User: The target is a galectin domain-containing protein from Clostridium, or possibly one domain of it: MIVKLVTILAKVSEGYKVTIHINGENIVAEWVGKKPKENREYDVELDIDDHFAWGDNIFLSTEKSSLISQDDNHINIVAKLNFNYDDNHASINVNGSIVLIELKGIHHDVFDEWVNLKCTKVKVYDTNL

The starting design is this 77-residue minibinder: SREARRERLIERFRRALISAAEGIIFDELLEFRRELDRRGLPYEERRRRSAEFRKPLLEFLQGIMQARLREFKRSLD

Modelled complex:
């Protein structure tokens, strides 16, 4: 996924707290790895490691398009969910990027359903290519 | 122009390499998480170990992708 590095906010233990421009919005994310350069575009891999509980921080969406935005407390994502209950396999499709997530509290398969996710943090990894 | 076609071919190949690497990372993390789950590790430990697993896997794939991209560019000379 292509993002623009807007601002480096702070150094943290595994990288940098940054503002990135992604999908038409600015969000605060954790940049894992070497210090990035401001105003440069990067192809990144997303990681979202919240523990999602159905009906709490992940739930069905009426929006049917990928969105990423930030409010005071959360990064809010709208994406298509696929969940295989027997394998405990959950993934979301965010603008064509497939992200593995941890999901509990749902006891049946989900196929290509639009969901809202309330994320506490988004990590980004530079593909460096 | 020939230069424009060269750049389009390079960009197409770069995106194919990234897509392949993303697929490998996804499959390997899924299997790694399944193993940690089978061991009964709590969520916080699975999260920590998954992050430690992802970083060196991506760095390894970056090295391979960079070498393949250089070879592809040379093949267009």
């Amino acid at each position: 996924m292509i993002v623009k590095l807007v601002t480096i906010l702070a150094k943290v233990s595994e990288g940098y707290k940054v503002t990135i421009h992604i999908n038409g919005e600015n969000i605060v994310a954790e940049w894992v790895g070497k210090k990035p350069k401001e105003n440069r575009e990067y192809d990144v891999e997303l990681d979202i490691d919240d523990h999602f509980a159905w009906g709490d921080n992940i739930f069905l969406s009426t929006e049917k398009s990928s969105l990423i935005s930030q409010d005071d407390n959360h990064i809010n994502i709208v994406a298509k969910l696929n969940f295989n209950y027997d394998d405990n396999h959950a993934s979301i499709n965010v603008n064509g990027s497939i992200v593995l997530i941890e999901l509990k509290g749902i006891h049946h398969d989900v196929f290509d359903e639009w969901v809202n996710l309330k994320c506490t943090k988004v990590k980004v990894y530079d593909t460096n290519l | 122009s020939r230069e424009a076609r060269r750049e389009r071919l390079i960009e197409r190949f770069r995106r194919a390499l990234i897509s392949a690497a993303e697929g490998i990372i996804f499959d390997e993390l899924l299997e790694f998480r399944r193993e940690l789950d089978r061991r009964g590790l709590p969520y916080e430990e699975r999260r920590r170990r998954s992050a430690e697993f992802r970083k060196p896997l991506l760095e390894f794939l970056q090295g391979i992708m960079q070498a393949r991209l250089r070879e592809f560019k040379r093949s267009l000379d």

How does it sit?

Reply: All structures and binding effects here are computed, not measured. Two binder helices lie across the target's strands and loops. On the first, Phe26 and Leu30 cover the target's His89 and Leu100. On the second, Tyr43 meets the target's His51, and Arg54 pairs with its Glu45 and Asp47. Both helices touch the target's terminal Leu129.

User: Each step mutates the parent sequence, the best binder design so far. What does leucine 30 to phenylalanine do?

Reply: It is predicted to impair binding severely. Leu30 rests on the target's His89 and Leu100, whereas the variant has no reliable placement. The ring may be too bulky there.

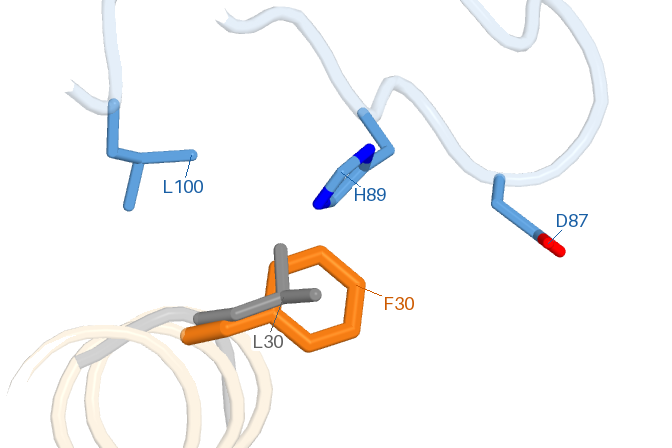
Leucine 30 to phenylalanine near the target's Asp87, His89 and Leu100, with the old side chain gray, the new orange and target residues blue. In every panel, a dashed line is a polar contact in that particular model; the description keeps to bonds found in a majority of the models.

User: And isoleucine 25 to valine, in the first helix?

Reply: Predicted affinity is essentially unchanged, so Ile25 stays. The shorter valine only grazes the target's Glu45, and the binder's Phe26 loses contact with His89, apparently at little cost.

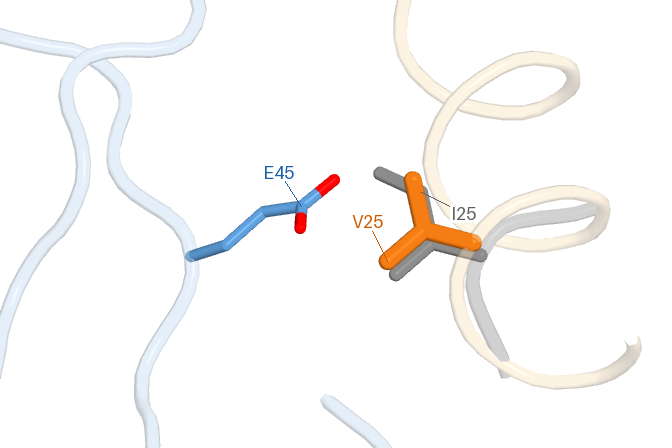
Isoleucine 25 to valine beside the target's Glu45.

User: What about leucine 29 to tyrosine?

Reply: The calculation strongly disfavors it. Leu29 only brushes the target's Leu100, yet tyrosine leaves the binding arrangement uncertain. Crowding is possible, but that faint contact explains little.

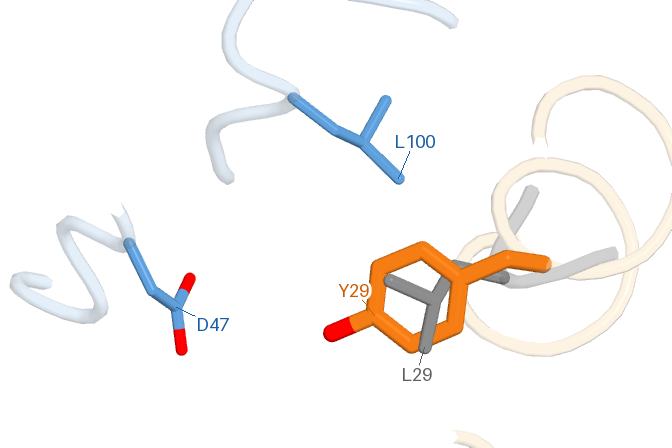
Leucine 29 to tyrosine, overlaid on the parent's pose, with the target's Asp47 and Leu100.

User: Arginine 33 to phenylalanine?

Reply: This is a much poorer predicted binder, with no dependable model of the complex. Arg33 lies against the target's Leu100 and forms a salt bridge with Glu102. A rigid, uncharged ring probably suits that acidic edge badly.

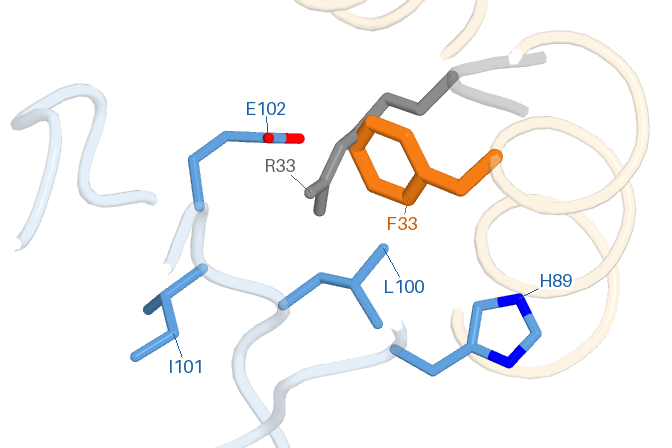
Arginine 33 to phenylalanine near the target's Leu100 and Glu102.

User: In the second helix, how does lysine 55 to isoleucine fare?

Reply: It is predicted to improve binding and joins the parent sequence. Lysine hardly reaches the target's Glu14 and Val32, while isoleucine settles against Val32. Matching two hydrophobic side chains plausibly helps.

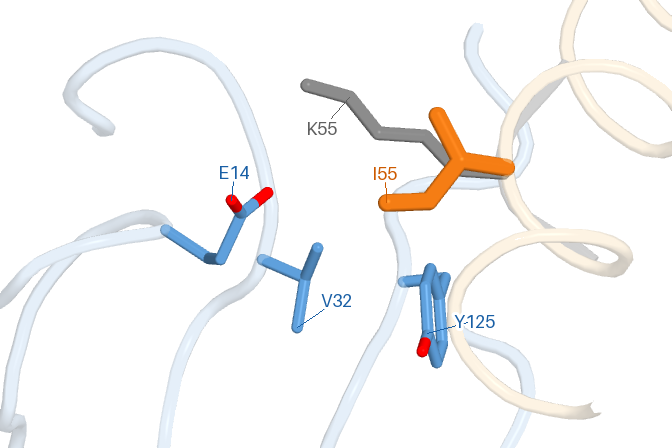
Lysine 55 to isoleucine near the target's Glu14, Val32 and Tyr125.

User: And tyrosine 43 to phenylalanine?

Reply: Predicted affinity is higher, and the mutation is kept. Hydrogen bonds to the target's backbone at Asp49 and His51 disappear, but the ring still lies on Asp50, His51 and Glu102, suggesting that packing matters more than the hydroxyl. A like-charge approach between the binder's Arg47 and the target's Lys121 also goes, which may contribute.

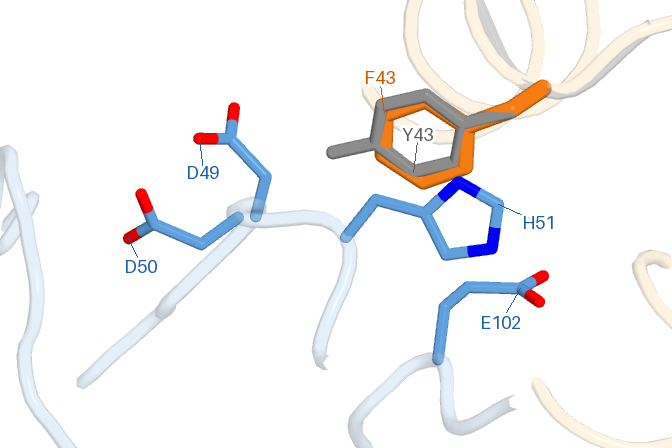
Tyrosine 43 to phenylalanine beside the target's Asp49, Asp50, His51 and Glu102.

User: What happens with leucine 30 to arginine?

Reply: It is predicted to destabilize the complex greatly, leaving no credible pose. A long, charged side chain seems a poor substitute for leucine against the target's His89 and hydrophobic Leu100.

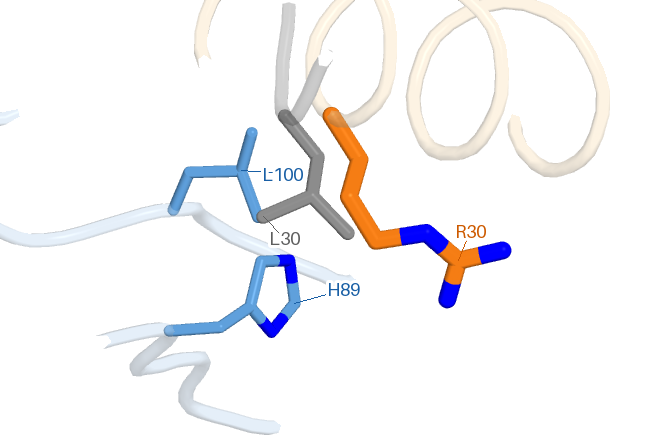
Leucine 30 to arginine near the target's His89 and Leu100.

User: How about isoleucine 18 to tyrosine together with methionine 65 to tyrosine?

Reply: The pair is disfavored by the calculation. Both positions keep their packing around the target's Leu129, and Tyr18 adds hydrogen bonds to the backbone of Met1 and Val44. However, the binder's Arg14 loses its salt bridge with Asp43, and its Gln66 leaves Leu129. The larger rings may displace neighbors, though neither can be blamed individually.

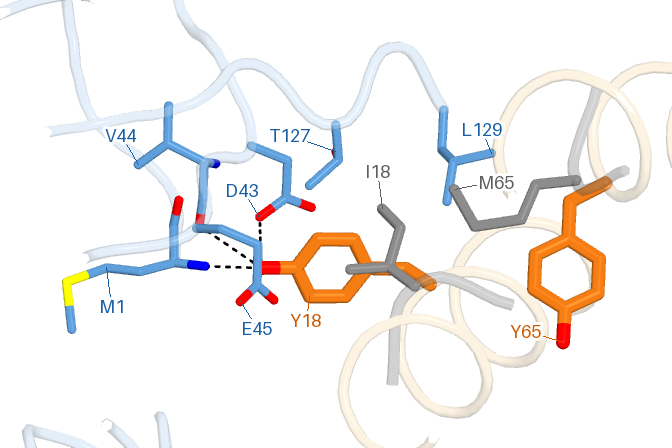
Isoleucine 18 and methionine 65 to tyrosine, near the target's Met1, Asp43, Val44 and Leu129.

User: Phenylalanine 26 to tyrosine?

Reply: Predicted binding stays about level, so the parent sequence stands. The ring keeps the target's Ser91, Ile98 and Leu100, and now touches and hydrogen-bonds to His89. The binder's Ile55 also regains contact with Val32, but these additions bring no clear benefit.

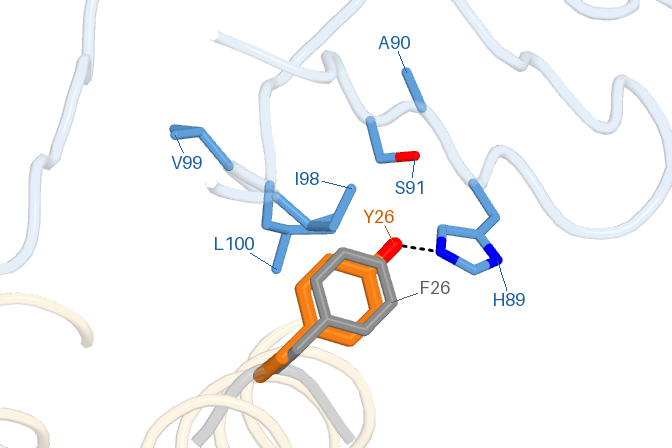
Phenylalanine 26 to tyrosine among the target's His89, Ser91, Ile98 and Leu100.

User: What does leucine 30 to alanine do?

Reply: It lowers predicted affinity. Alanine still touches the target's His89 and Leu100, and the binder's Phe26 picks up Val99, but a methyl group presumably fills the space less well. With phenylalanine and arginine also disfavored, the site appears to suit a medium-sized hydrophobic residue.

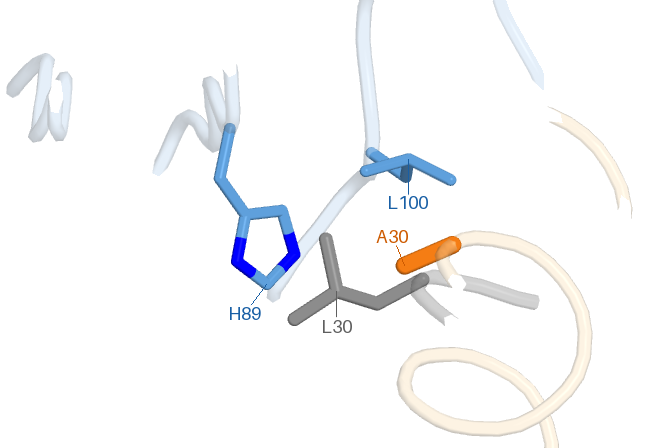
Leucine 30 to alanine beside the target's His89 and Leu100.

User: And phenylalanine 43 to leucine?

Reply: The result is a far poorer predicted binder. Leucine retains the target's His51 and Glu102 but loses Asp50, and the binder's Gln66 slips off Leu129. Regained contacts from Arg33 to the target's Glu102 and from Ile55 to its Val32 do not compensate. A broad, flat ring probably covers this loop better.

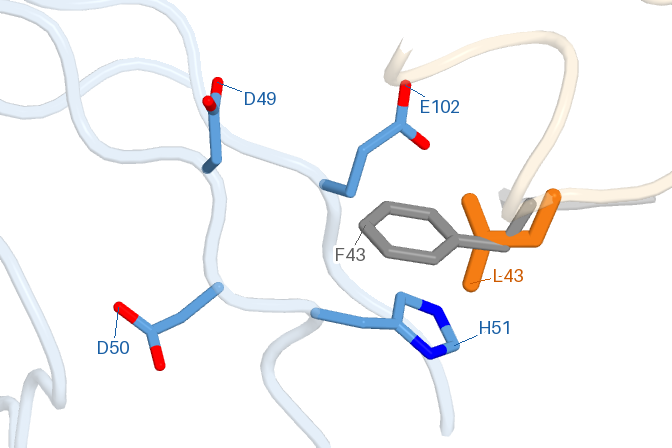
Phenylalanine 43 to leucine beside the target's Asp50, His51 and Glu102.

User: Arginine 54 to serine?

Reply: Predicted affinity drops sharply, and the binder's position becomes uncertain. Arg54 forms a salt bridge with the target's Glu45 and lies along Asp47 and Tyr125. Serine has neither the charge nor the reach for that role.

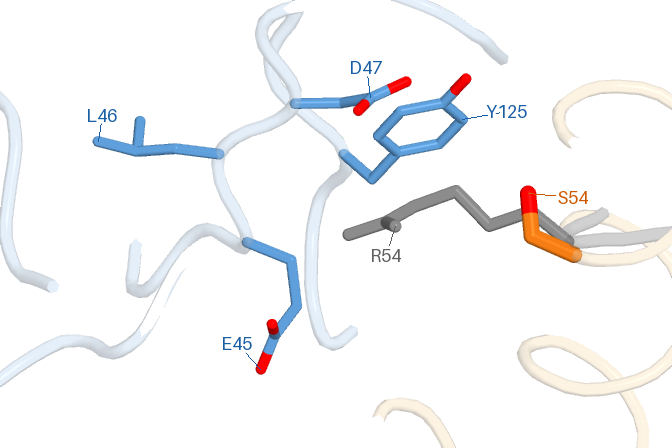
Arginine 54 to serine, overlaid on the parent's pose, with the target's Glu45, Asp47 and Tyr125.

User: What about arginine 33 to lysine plus leucine 58 to glutamine?

Reply: Together they make a better predicted binder, and both are carried forward. Lys33 preserves the positive charge and the contact with the target's Leu100. Gln58 stays against Tyr125 and adds a hydrogen bond to the backbone of Asp126, which leucine's side chain cannot make. The binder's Arg54 meanwhile loses its packing on Asp47. The new bond could explain the gain, but this step does not separate the mutations.

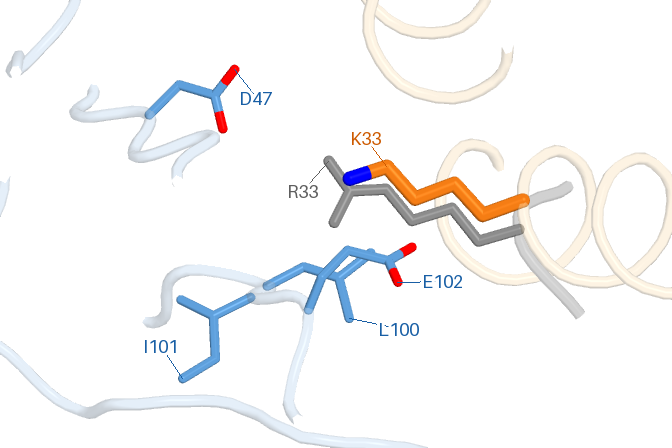
Arginine 33 to lysine near the target's Leu100 and Glu102.

User: Arginine 54 to phenylalanine with leucine 69 to isoleucine?

Reply: This combination is heavily disfavored by the calculation and yields no trustworthy pose. Phenylalanine cannot replace the salt bridge to the target's Glu45, while Leu69 only skims Leu129. The serine result points toward position 54, although Ile69 could contribute.

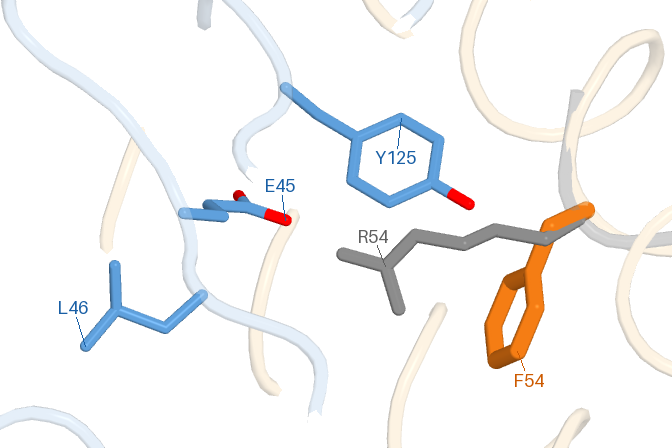
Arginine 54 to phenylalanine, overlaid on the parent's pose, with the target's Glu45 and Tyr125.

User: How does alanine 51 to histidine fare?

Reply: It is predicted to impair binding. Alanine scarcely touches the target's Lys123, whereas histidine hydrogen-bonds to Glu14 and Tyr125 and presses on Val32 and Tyr125. The binder's Ile55 reaches Tyr125 too. These added contacts do not explain the decline.

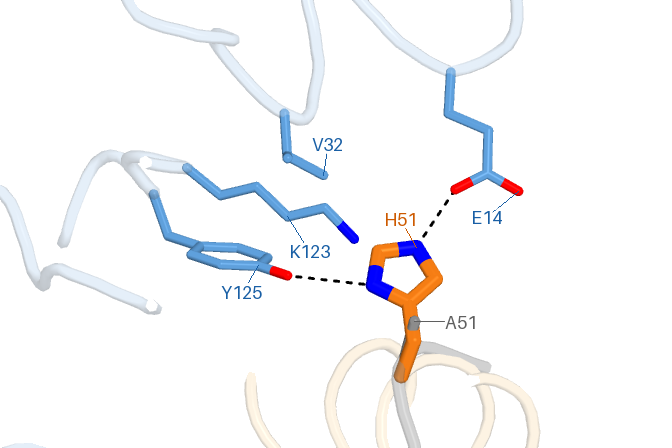
Alanine 51 to histidine among the target's Glu14, Val32, Lys123 and Tyr125.

User: And arginine 54 to alanine?

Reply: Predicted affinity is much lower, with no convincing placement. Alanine can neither pair with the target's Glu45 nor match arginine's reach across Tyr125. Like serine, it suggests that Arg54 anchors the second helix.

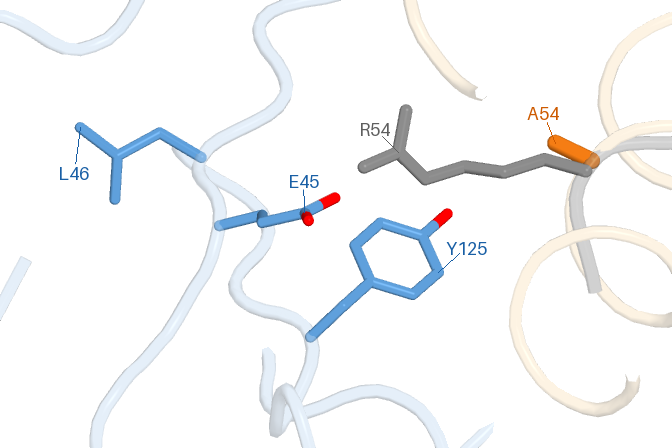
Arginine 54 to alanine, overlaid on the parent's pose, with the target's Glu45 and Tyr125.

User: What does phenylalanine 26 to tyrosine do in the current parent sequence?

Reply: Here it is predicted to stabilize the complex, and it is adopted. The ring keeps its packing on the target's His89, Ser91, Ile98 and Leu100, and the hydroxyl hydrogen-bonds to His89. That bond also formed earlier without benefit. The binder now carries Lys33 and Gln58, so context may matter, though the contacts do not show how.

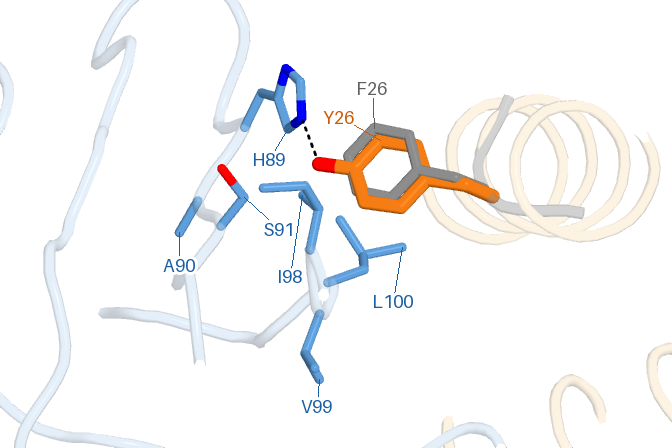
Phenylalanine 26 to tyrosine with the target's His89, Ser91, Ile98 and Leu100.

User: Leucine 17 to isoleucine together with arginine 54 to lysine?

Reply: The pair is predicted to impair binding greatly, and no reliable pose emerges. Leu17 is only marginally in contact with the target's Leu129. Lysine keeps the charge but lacks arginine's flat guanidinium group, so it may engage Glu45 and Tyr125 less well. An effect of Ile17 cannot be excluded.

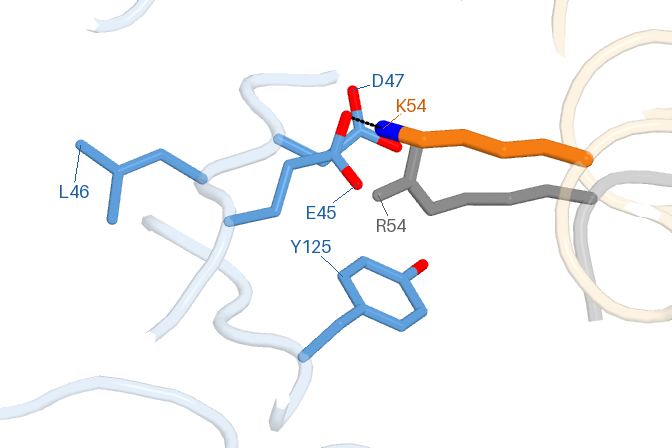
Arginine 54 to lysine near the target's Glu45, Asp47 and Tyr125.

User: Which design is best overall?

Reply: The one carrying Tyr26, Lys33, Phe43, Ile55 and Gln58 is a far better predicted binder than the start, with a confidently modelled interface: SREARRERLIERFRRALISAAEGIIYDELLEFKRELDRRGLPFEERRRRSAEFRIPLQEFLQGIMQARLREFKRSLD

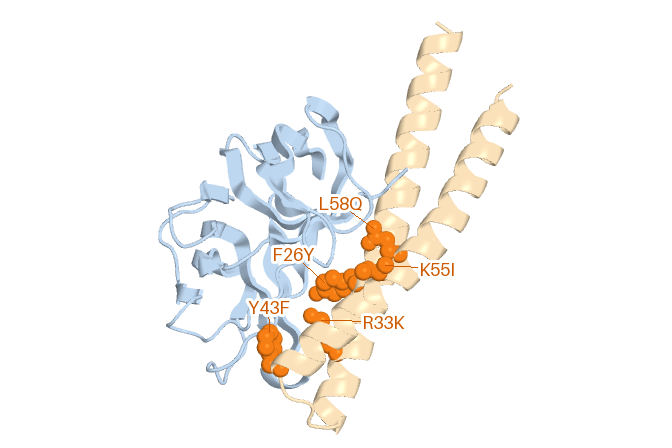
The final complex, with the target pale blue, the binder pale orange and side chains differing from the start as orange spheres.

User: So what does this target want from a binder?

Reply: The predictions favor arginine at binder position 54, against the target's Glu45 and Tyr125, and an aromatic ring at 43, preferably phenylalanine, over Asp50, His51 and Glu102. The patch around the target's His89 and Leu100 suits leucine at 30 and an aromatic residue at 26, with tyrosine ahead in the later background. Isoleucine at 55 suits the target's Val32. Lysine at 33 and glutamine at 58, which reaches the target's Asp126 backbone, are favored as a pair.

The calculations argue against replacing Arg54 or Leu30, putting leucine at 43, or introducing rings at 29, 33, 51, or 18 and 65 together. Extra hydrogen bonds alone do not ensure higher predicted affinity.